Client: The target is the mitochondrial 10 kDa heat shock protein: IKFLPLFDRVLVERFTAETVTKGGIMLPEKSQGKVLQATVVAVGPGSVTQKGEIHPVSVKVGEKVLLPEYGGTKVILDDKDYFLFRDADILGKYVE

My starting antibody Fv is: VH: QVQLVQSGGGLVQPGGSLRVSCAASGFTFSDFSMDWVRQAPGKGFEWVGRSKSKILNYTTEYAASVRGRFTISRHTSEDLLYLELNTVKTEDTAVYFCARFNFWGGSNKDDPDGQDIWGQGTMVTVSS VL: DIQMTQSPSSVSASVGDRVIITCRASQGINYNLAWYQQKPGRAPRLLIYDVSDLQSGVPSRFSGRGSGTEFTLTINSLQPEDFATYYCQQYNSKPFTFGGGTKVEIK

Backbone model:
């Protein structure tokens, strides 16, 4: 993907429900549940304060995050659905 | 059949309390945020609050106008949503709707974002 | 809070007319906007979500467009069942606020 979020925006791809079971059988898409977990795909440089300082975003590409149940901006890239969120609206990131 | 069926409501004196209930059927209740939205007679809508989905531990949020006075809760094994109105004021008079909030087409194609399923409404009248 | 301003507050129209309803947000709400239809004594019905996506079962004569702070709902070729009050709502930021409504009446 060639997409650079601006300011404090973070591009994420939501997890899909498991689409493969034991033995490699694909489940129908309508059996997939709602997912708030996502992987960070791209990050903006951060926000600029009134004092001119850059506050970098709190997440990095590849990190897993928990999203709110509202907001965000859907972005379609190469026929895949992605979402933009402000860094501050992301609820948290999963750590080891 | 996906539906929300409300019960409760009625007349209450200022300072009093009552509970409005909302029964969900035809969908997985725990997967959705559930909203309360009210409409004063002849007026538009005001979002009252939300019970978040199970992934977010059913935590609740409230509009400033009702925070501290209203309580949203769920009976998860019975698929019931409650709104408890306490210390009510005359300005709380309204039809109260429960609504399912869906965000992002979750499992497949074009699932809506927004309050896609509404209950029939429950009138609450606060009057001396 | 994000203020949502609808115009007009009412419109008189005939069957077959094109009706355009405008909704303006006091701050940017990206594409987090829905349109609802409400008939007297009834619960609202979701028509359009994410600005332009039609809810299942909504006729194609309804369409939405816009972004940021300016949004429109268009009813092409008004039908008798379309006489109702229409509301926009943002779900970008809490509290999730509604417009004041636009009543579409028979001329």

Consultant: All structures and binding outcomes here are computed, not measured.

Client: Numbering each chain sequentially, with H: for heavy, L: for light and no prefix for the target, what does H:Ser53→Tyr + H:Trp104→Leu do?

Consultant: H:Ser53 hydrogen-bonds to Glu69, and H:Trp104 rests against Arg14, Leu67, Phe83 and Phe85. Predicted binding is reduced, with no reliable placement on the target. Tyrosine may crowd Glu69, or leucine may underfill the tryptophan's site.

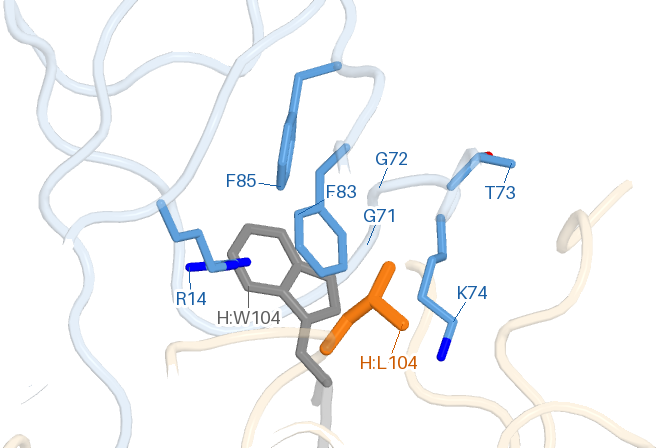
H:Trp104→Leu near Arg14, Phe83 and Phe85, with old side chains gray, new ones orange and target residues blue. In every panel, a dashed line is a polar contact in that particular model; the discussion ignores those that don't recur across predictions.

Client: And H:Leu56→Val + H:Phe103→Gly + L:Tyr91→Phe?

Consultant: H:Leu56 touches Leu36, Leu66, Glu69 and Leu91; H:Phe103 touches Leu36 and Glu69; L:Tyr91 hydrogen-bonds to Gly71, backbone to backbone. This variant is predicted to bind worse. Its position is uncertain, but phenylalanine could keep that backbone bond, so I suspect the shrunken heavy-chain side chains.

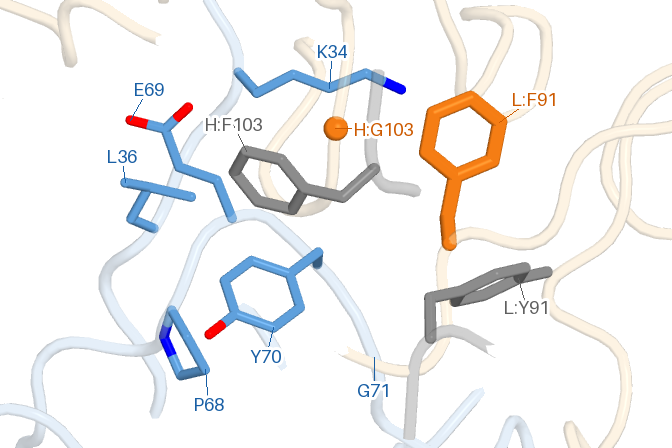
H:Phe103→Gly + L:Tyr91→Phe with Leu36, Glu69 and Gly71.

Client: What about H:Asp31→Glu + L:Phe96→His?

Consultant: H:Asp31 grazes Lys34, and L:Phe96 lies against Tyr70. Computed binding goes down sharply, leaving no trustworthy geometry. Polar histidine may be a poorer partner for the tyrosine ring, though the longer acid could contribute.

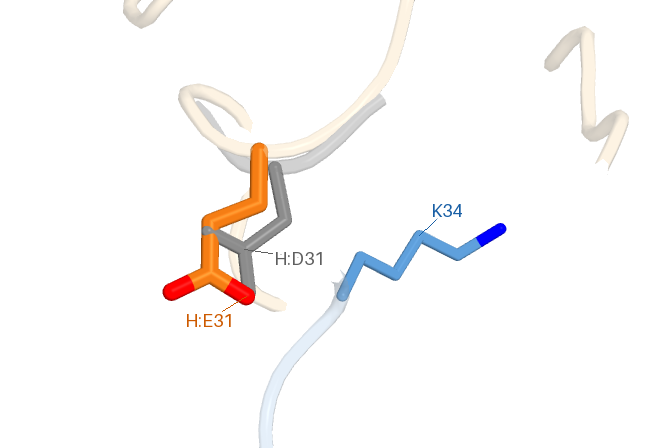
H:Asp31→Glu beside Lys34, overlaid on the incumbent's pose.

Client: H:Ile55→Phe + H:Leu56→Arg + H:Trp104→Ile?

Consultant: H:Ile55 touches Leu36, H:Leu56 the leucine cluster, and H:Trp104 the Phe83 and Phe85 patch. Predicted binding is greatly reduced, and the placement is unreliable. Charge among leucines and loss of the broad indole ring are both plausible causes.

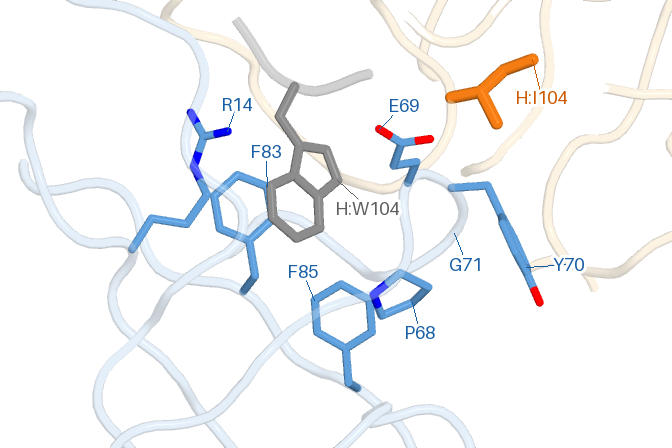
H:Trp104→Ile near Arg14, Phe83 and Phe85, overlaid on the incumbent's pose.

Client: How does H:Lys52→Ala + H:Asp113→Val + L:Lys94→Arg fare?

Consultant: H:Lys52 skims Glu69, H:Asp113 has no stable contact, and L:Lys94 leans on Tyr70. Predicted binding is improved, making this the incumbent. L:Arg94 keeps that packing and adds a hydrogen bond to Tyr70, which may help. However, H:Trp104 also trades Arg14 and Leu67 for Val35 and Leu36, and H:Ser33 loses its bond to Glu69, so the credit is unclear.

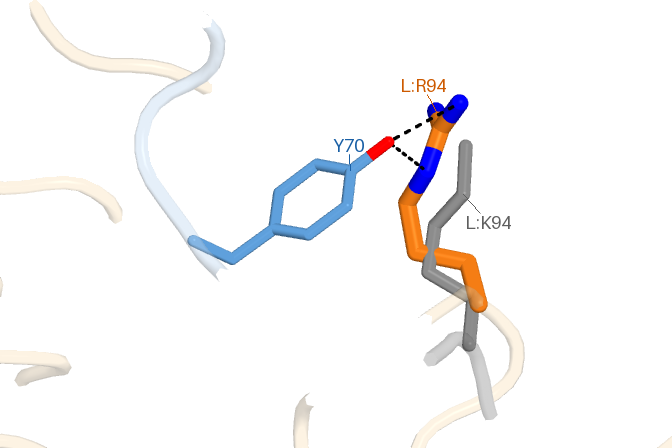
L:Lys94→Arg beside Tyr70.

Client: From there, H:Phe101→Leu + H:Phe103→Leu + H:Gly105→Gln?

Consultant: Both phenylalanines touch Tyr70, with H:Phe103 also reaching Arg14, Leu36 and Glu69; H:Gly105 makes no lasting contact. The set is predicted to impair binding severely. No dependable pose emerges; removing flat rings beside Tyr70, or the glycine's flexibility, might be responsible.

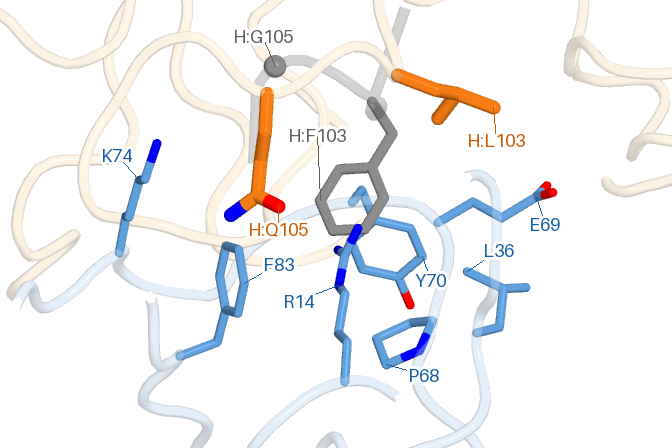
H:Phe103→Leu + H:Gly105→Gln near Arg14, Leu36 and Tyr70, overlaid on the incumbent's pose.

Client: What of L:Ser52→Thr + L:Pro95→Ser?

Consultant: Neither residue steadily touches the target. Computed binding goes up, and this becomes the incumbent. The new residues make no stable contact either, but H:Trp104 regains Arg14 and Phe83, and H:Arg50 meets Tyr70 as H:Phe101 leaves it. Any effect is presumably indirect, perhaps through loop shape.

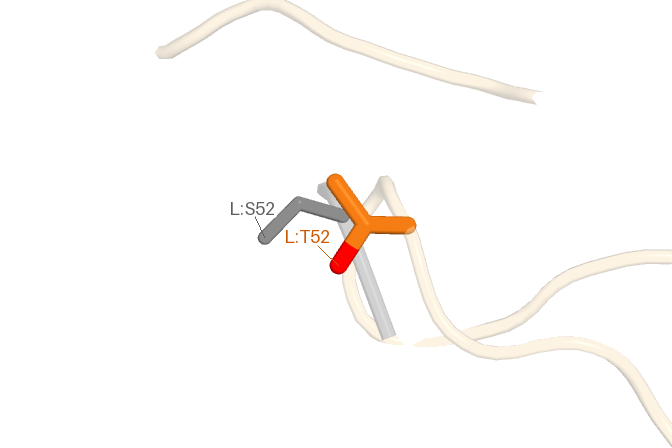
L:Ser52→Thr, with no target residue close enough to draw.

Client: And L:Asn32→Leu + L:Asn92→His + L:Ser93→Trp?

Consultant: L:Asn32 sits against Gly71 and hydrogen-bonds to the Gly72 backbone; the other two brush Tyr70. The variant is predicted to bind much worse and cannot be placed with confidence. Leucine cannot make that side-chain bond, and the added rings may crowd the target loop.

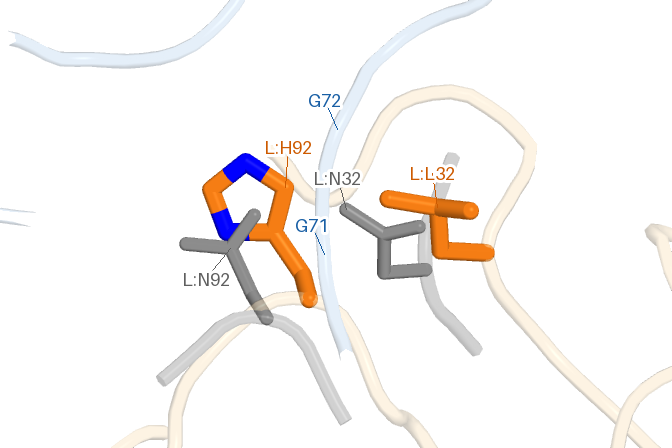
L:Asn32→Leu + L:Asn92→His beside Gly71 and Gly72.

Client: H:Ser53→Gly + H:Phe103→Met + L:Arg94→His?

Consultant: H:Ser53 holds Glu69 through backbone and side chain, H:Phe103 touches Leu36, Glu69 and Tyr70, and L:Arg94 lies along Tyr70. Computed binding goes down steeply. Glycine keeps only the backbone bond, methionine exchanges Tyr70 for Lys34, and histidine hardly reaches Tyr70. These losses apparently outweigh a new salt bridge from H:Arg50 to Glu69 and the return of H:Phe101 to Tyr70.

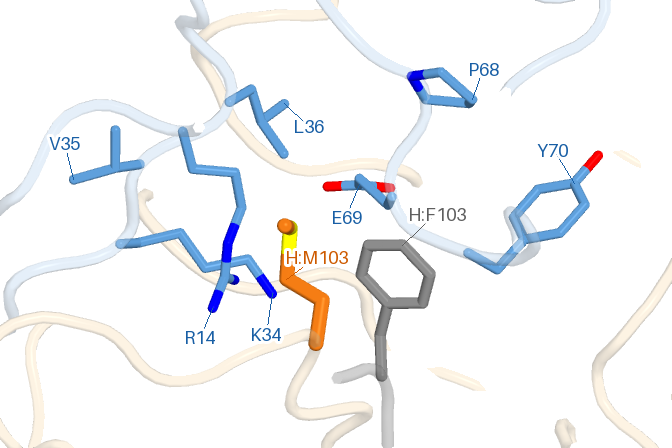
H:Phe103→Met with Lys34, Leu36, Glu69 and Tyr70.

Client: What happens with H:Phe32→Tyr + H:Phe103→Arg?

Consultant: H:Phe32 only grazes Lys34, while H:Phe103 spans Leu36, Glu69 and Tyr70. Predicted binding is essentially unchanged, so the incumbent stays. H:Tyr32 settles against Lys34, which also gains a salt bridge from H:Asp111. H:Arg103 keeps Glu69 and Tyr70 and hydrogen-bonds to the Gly71 backbone. Its flat guanidinium may stand in for the ring, unless the other gains mask a cost.

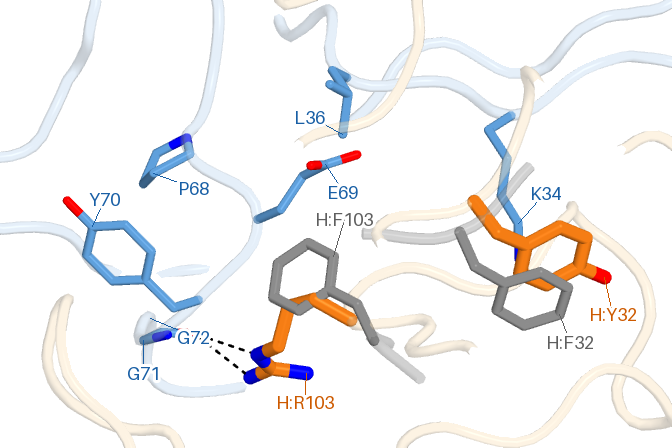
H:Phe103→Arg + H:Phe32→Tyr with Lys34, Glu69, Tyr70 and Gly71.

Client: And H:Phe32→Leu + L:Phe96→Tyr?

Consultant: The first skims Lys34; the second rests on Tyr70. Together the substitutions are predicted to be harmful. L:Tyr96 still meets Tyr70, but the binder shifts, H:Leu32 lands on Gly33, and H:Phe103 loses Glu69. Either the added hydroxyl or the lost ring could cause that movement.

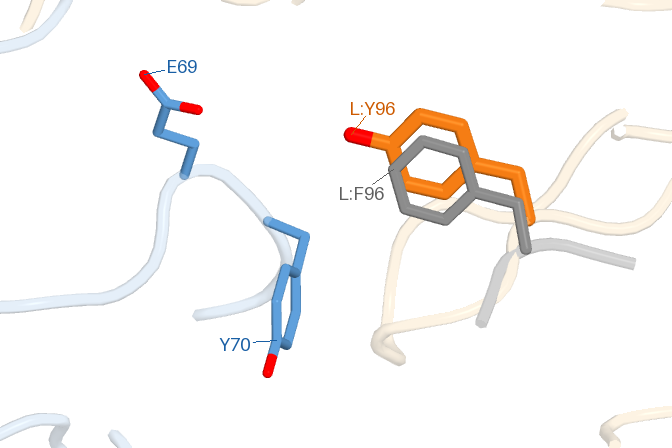
L:Phe96→Tyr beside Glu69 and Tyr70.

Client: What about H:Leu56→Phe + H:Gly106→Val + L:Asn92→Gln?

Consultant: H:Leu56 sits in the leucine cluster, the H:Gly106 backbone hydrogen-bonds to Arg14, and L:Asn92 lightly touches Tyr70, Gly71 and Asp89. Predicted binding is reduced substantially. H:Phe56 and L:Gln92 keep the same neighbors, whereas H:Val106 loses the Arg14 bond and meets Gln32 and Gly33. Valine may distort the loop, although the ring at H:56 could also fit poorly.

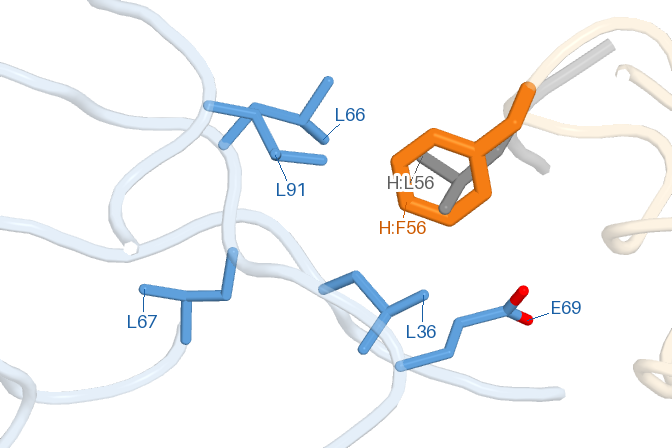
H:Leu56→Phe among Leu36, Leu66 and Leu91.

Client: H:Thr28→Arg + H:Ser53→Thr + H:Lys109→Ser?

Consultant: H:Thr28 has no steady partner, H:Ser53 bonds to Glu69, and H:Lys109 brushes Lys74. These are predicted to be harmless, with no clear gain, so the incumbent remains. H:Thr53 preserves the Glu69 bonding and adds packing, suggesting that a small hydroxyl side chain suits this spot. The other two stay peripheral.

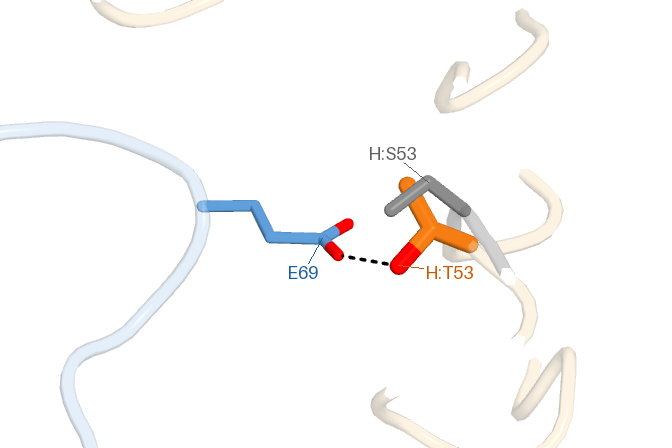
H:Ser53→Thr beside Glu69.

Client: How about H:Lys54→Phe + H:Ile55→Lys?

Consultant: H:Lys54 makes no stable contact, and H:Ile55 lies against Lys34 and Leu36. The pair is predicted to impair binding. H:Phe54 finds no partner, while H:Lys55 keeps both neighbors and adds a hydrogen bond to the Lys34 backbone. The contacts don't explain the decline, though positive charge beside Lys34 may be unfavorable.

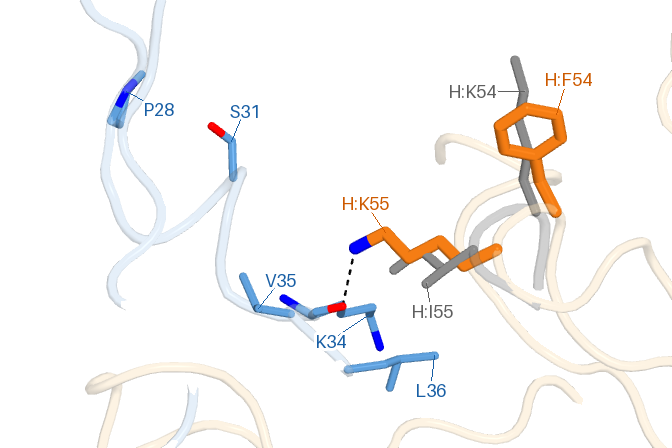
H:Lys54→Phe + H:Ile55→Lys near Lys34 and Leu36.

Client: And H:Asp111→Asn + H:Gln115→Phe + L:Val51→Thr?

Consultant: None has a steady target contact. This variant is predicted to bind better and becomes the incumbent. H:Asn111 just reaches Arg14, the other two remain out of contact, and H:Arg50 leaves Tyr70. Those contacts offer no clear explanation.

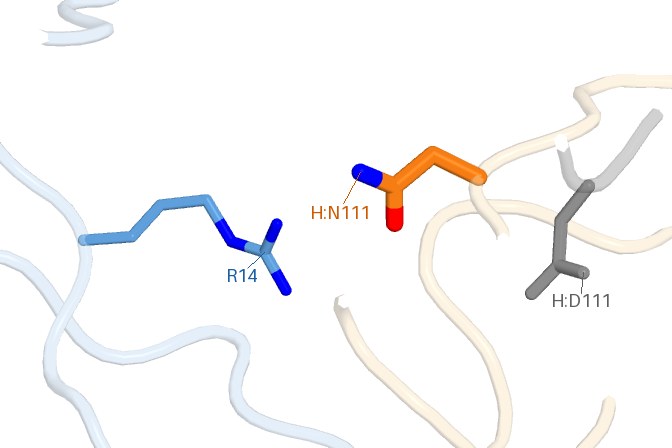
H:Asp111→Asn near Arg14.

Client: Which design is best overall?

Consultant: That last one, which is predicted to bind far better than the start, with moderate confidence in its interface. It combines H:Lys52→Ala + H:Asp111→Asn + H:Asp113→Val + H:Gln115→Phe + L:Val51→Thr + L:Ser52→Thr + L:Lys94→Arg + L:Pro95→Ser.

Its sequence is: VH: QVQLVQSGGGLVQPGGSLRVSCAASGFTFSDFSMDWVRQAPGKGFEWVGRSASKILNYTTEYAASVRGRFTISRHTSEDLLYLELNTVKTEDTAVYFCARFNFWGGSNKDNPVGFDIWGQGTMVTVSS VL: DIQMTQSPSSVSASVGDRVIITCRASQGINYNLAWYQQKPGRAPRLLIYDTTDLQSGVPSRFSGRGSGTEFTLTINSLQPEDFATYYCQQYNSRSFTFGGGTKVEIK

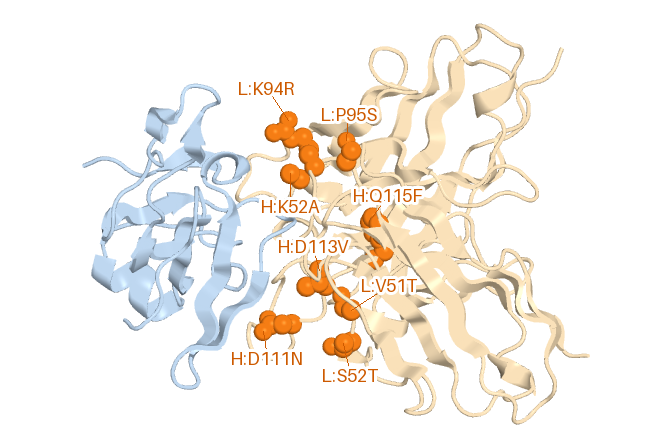
The final complex, with the target pale blue, the binder pale orange and substituted side chains as orange spheres.

Client: So what does this target want?

Consultant: The predictions favor tryptophan at H:104 against Arg14, Leu67, Phe83 and Phe85, with H:Ile55 and H:Leu56 on the hydrophobic patch around Leu36. Glu69 suits serine or threonine at H:53. Tyr70 suits flat groups: phenylalanine or possibly arginine at H:103, arginine at L:94 and phenylalanine at L:96. L:Asn32 and the L:Tyr91 backbone hydrogen-bond to the Gly71–Gly72 backbone, while H:Asn108 bonds to Arg14 and the H:Asp31 backbone to Lys34.

Substitutions always came in groups, so single-position preferences are inferences. Still, the predicted gains left this core largely intact and mostly changed residues outside it. The predictions argue against shrinking the aromatic anchors, putting charge at H:55 or H:56, replacing the glycines at H:105 and H:106, or removing the side chains that hydrogen-bond to Glu69 and Gly72.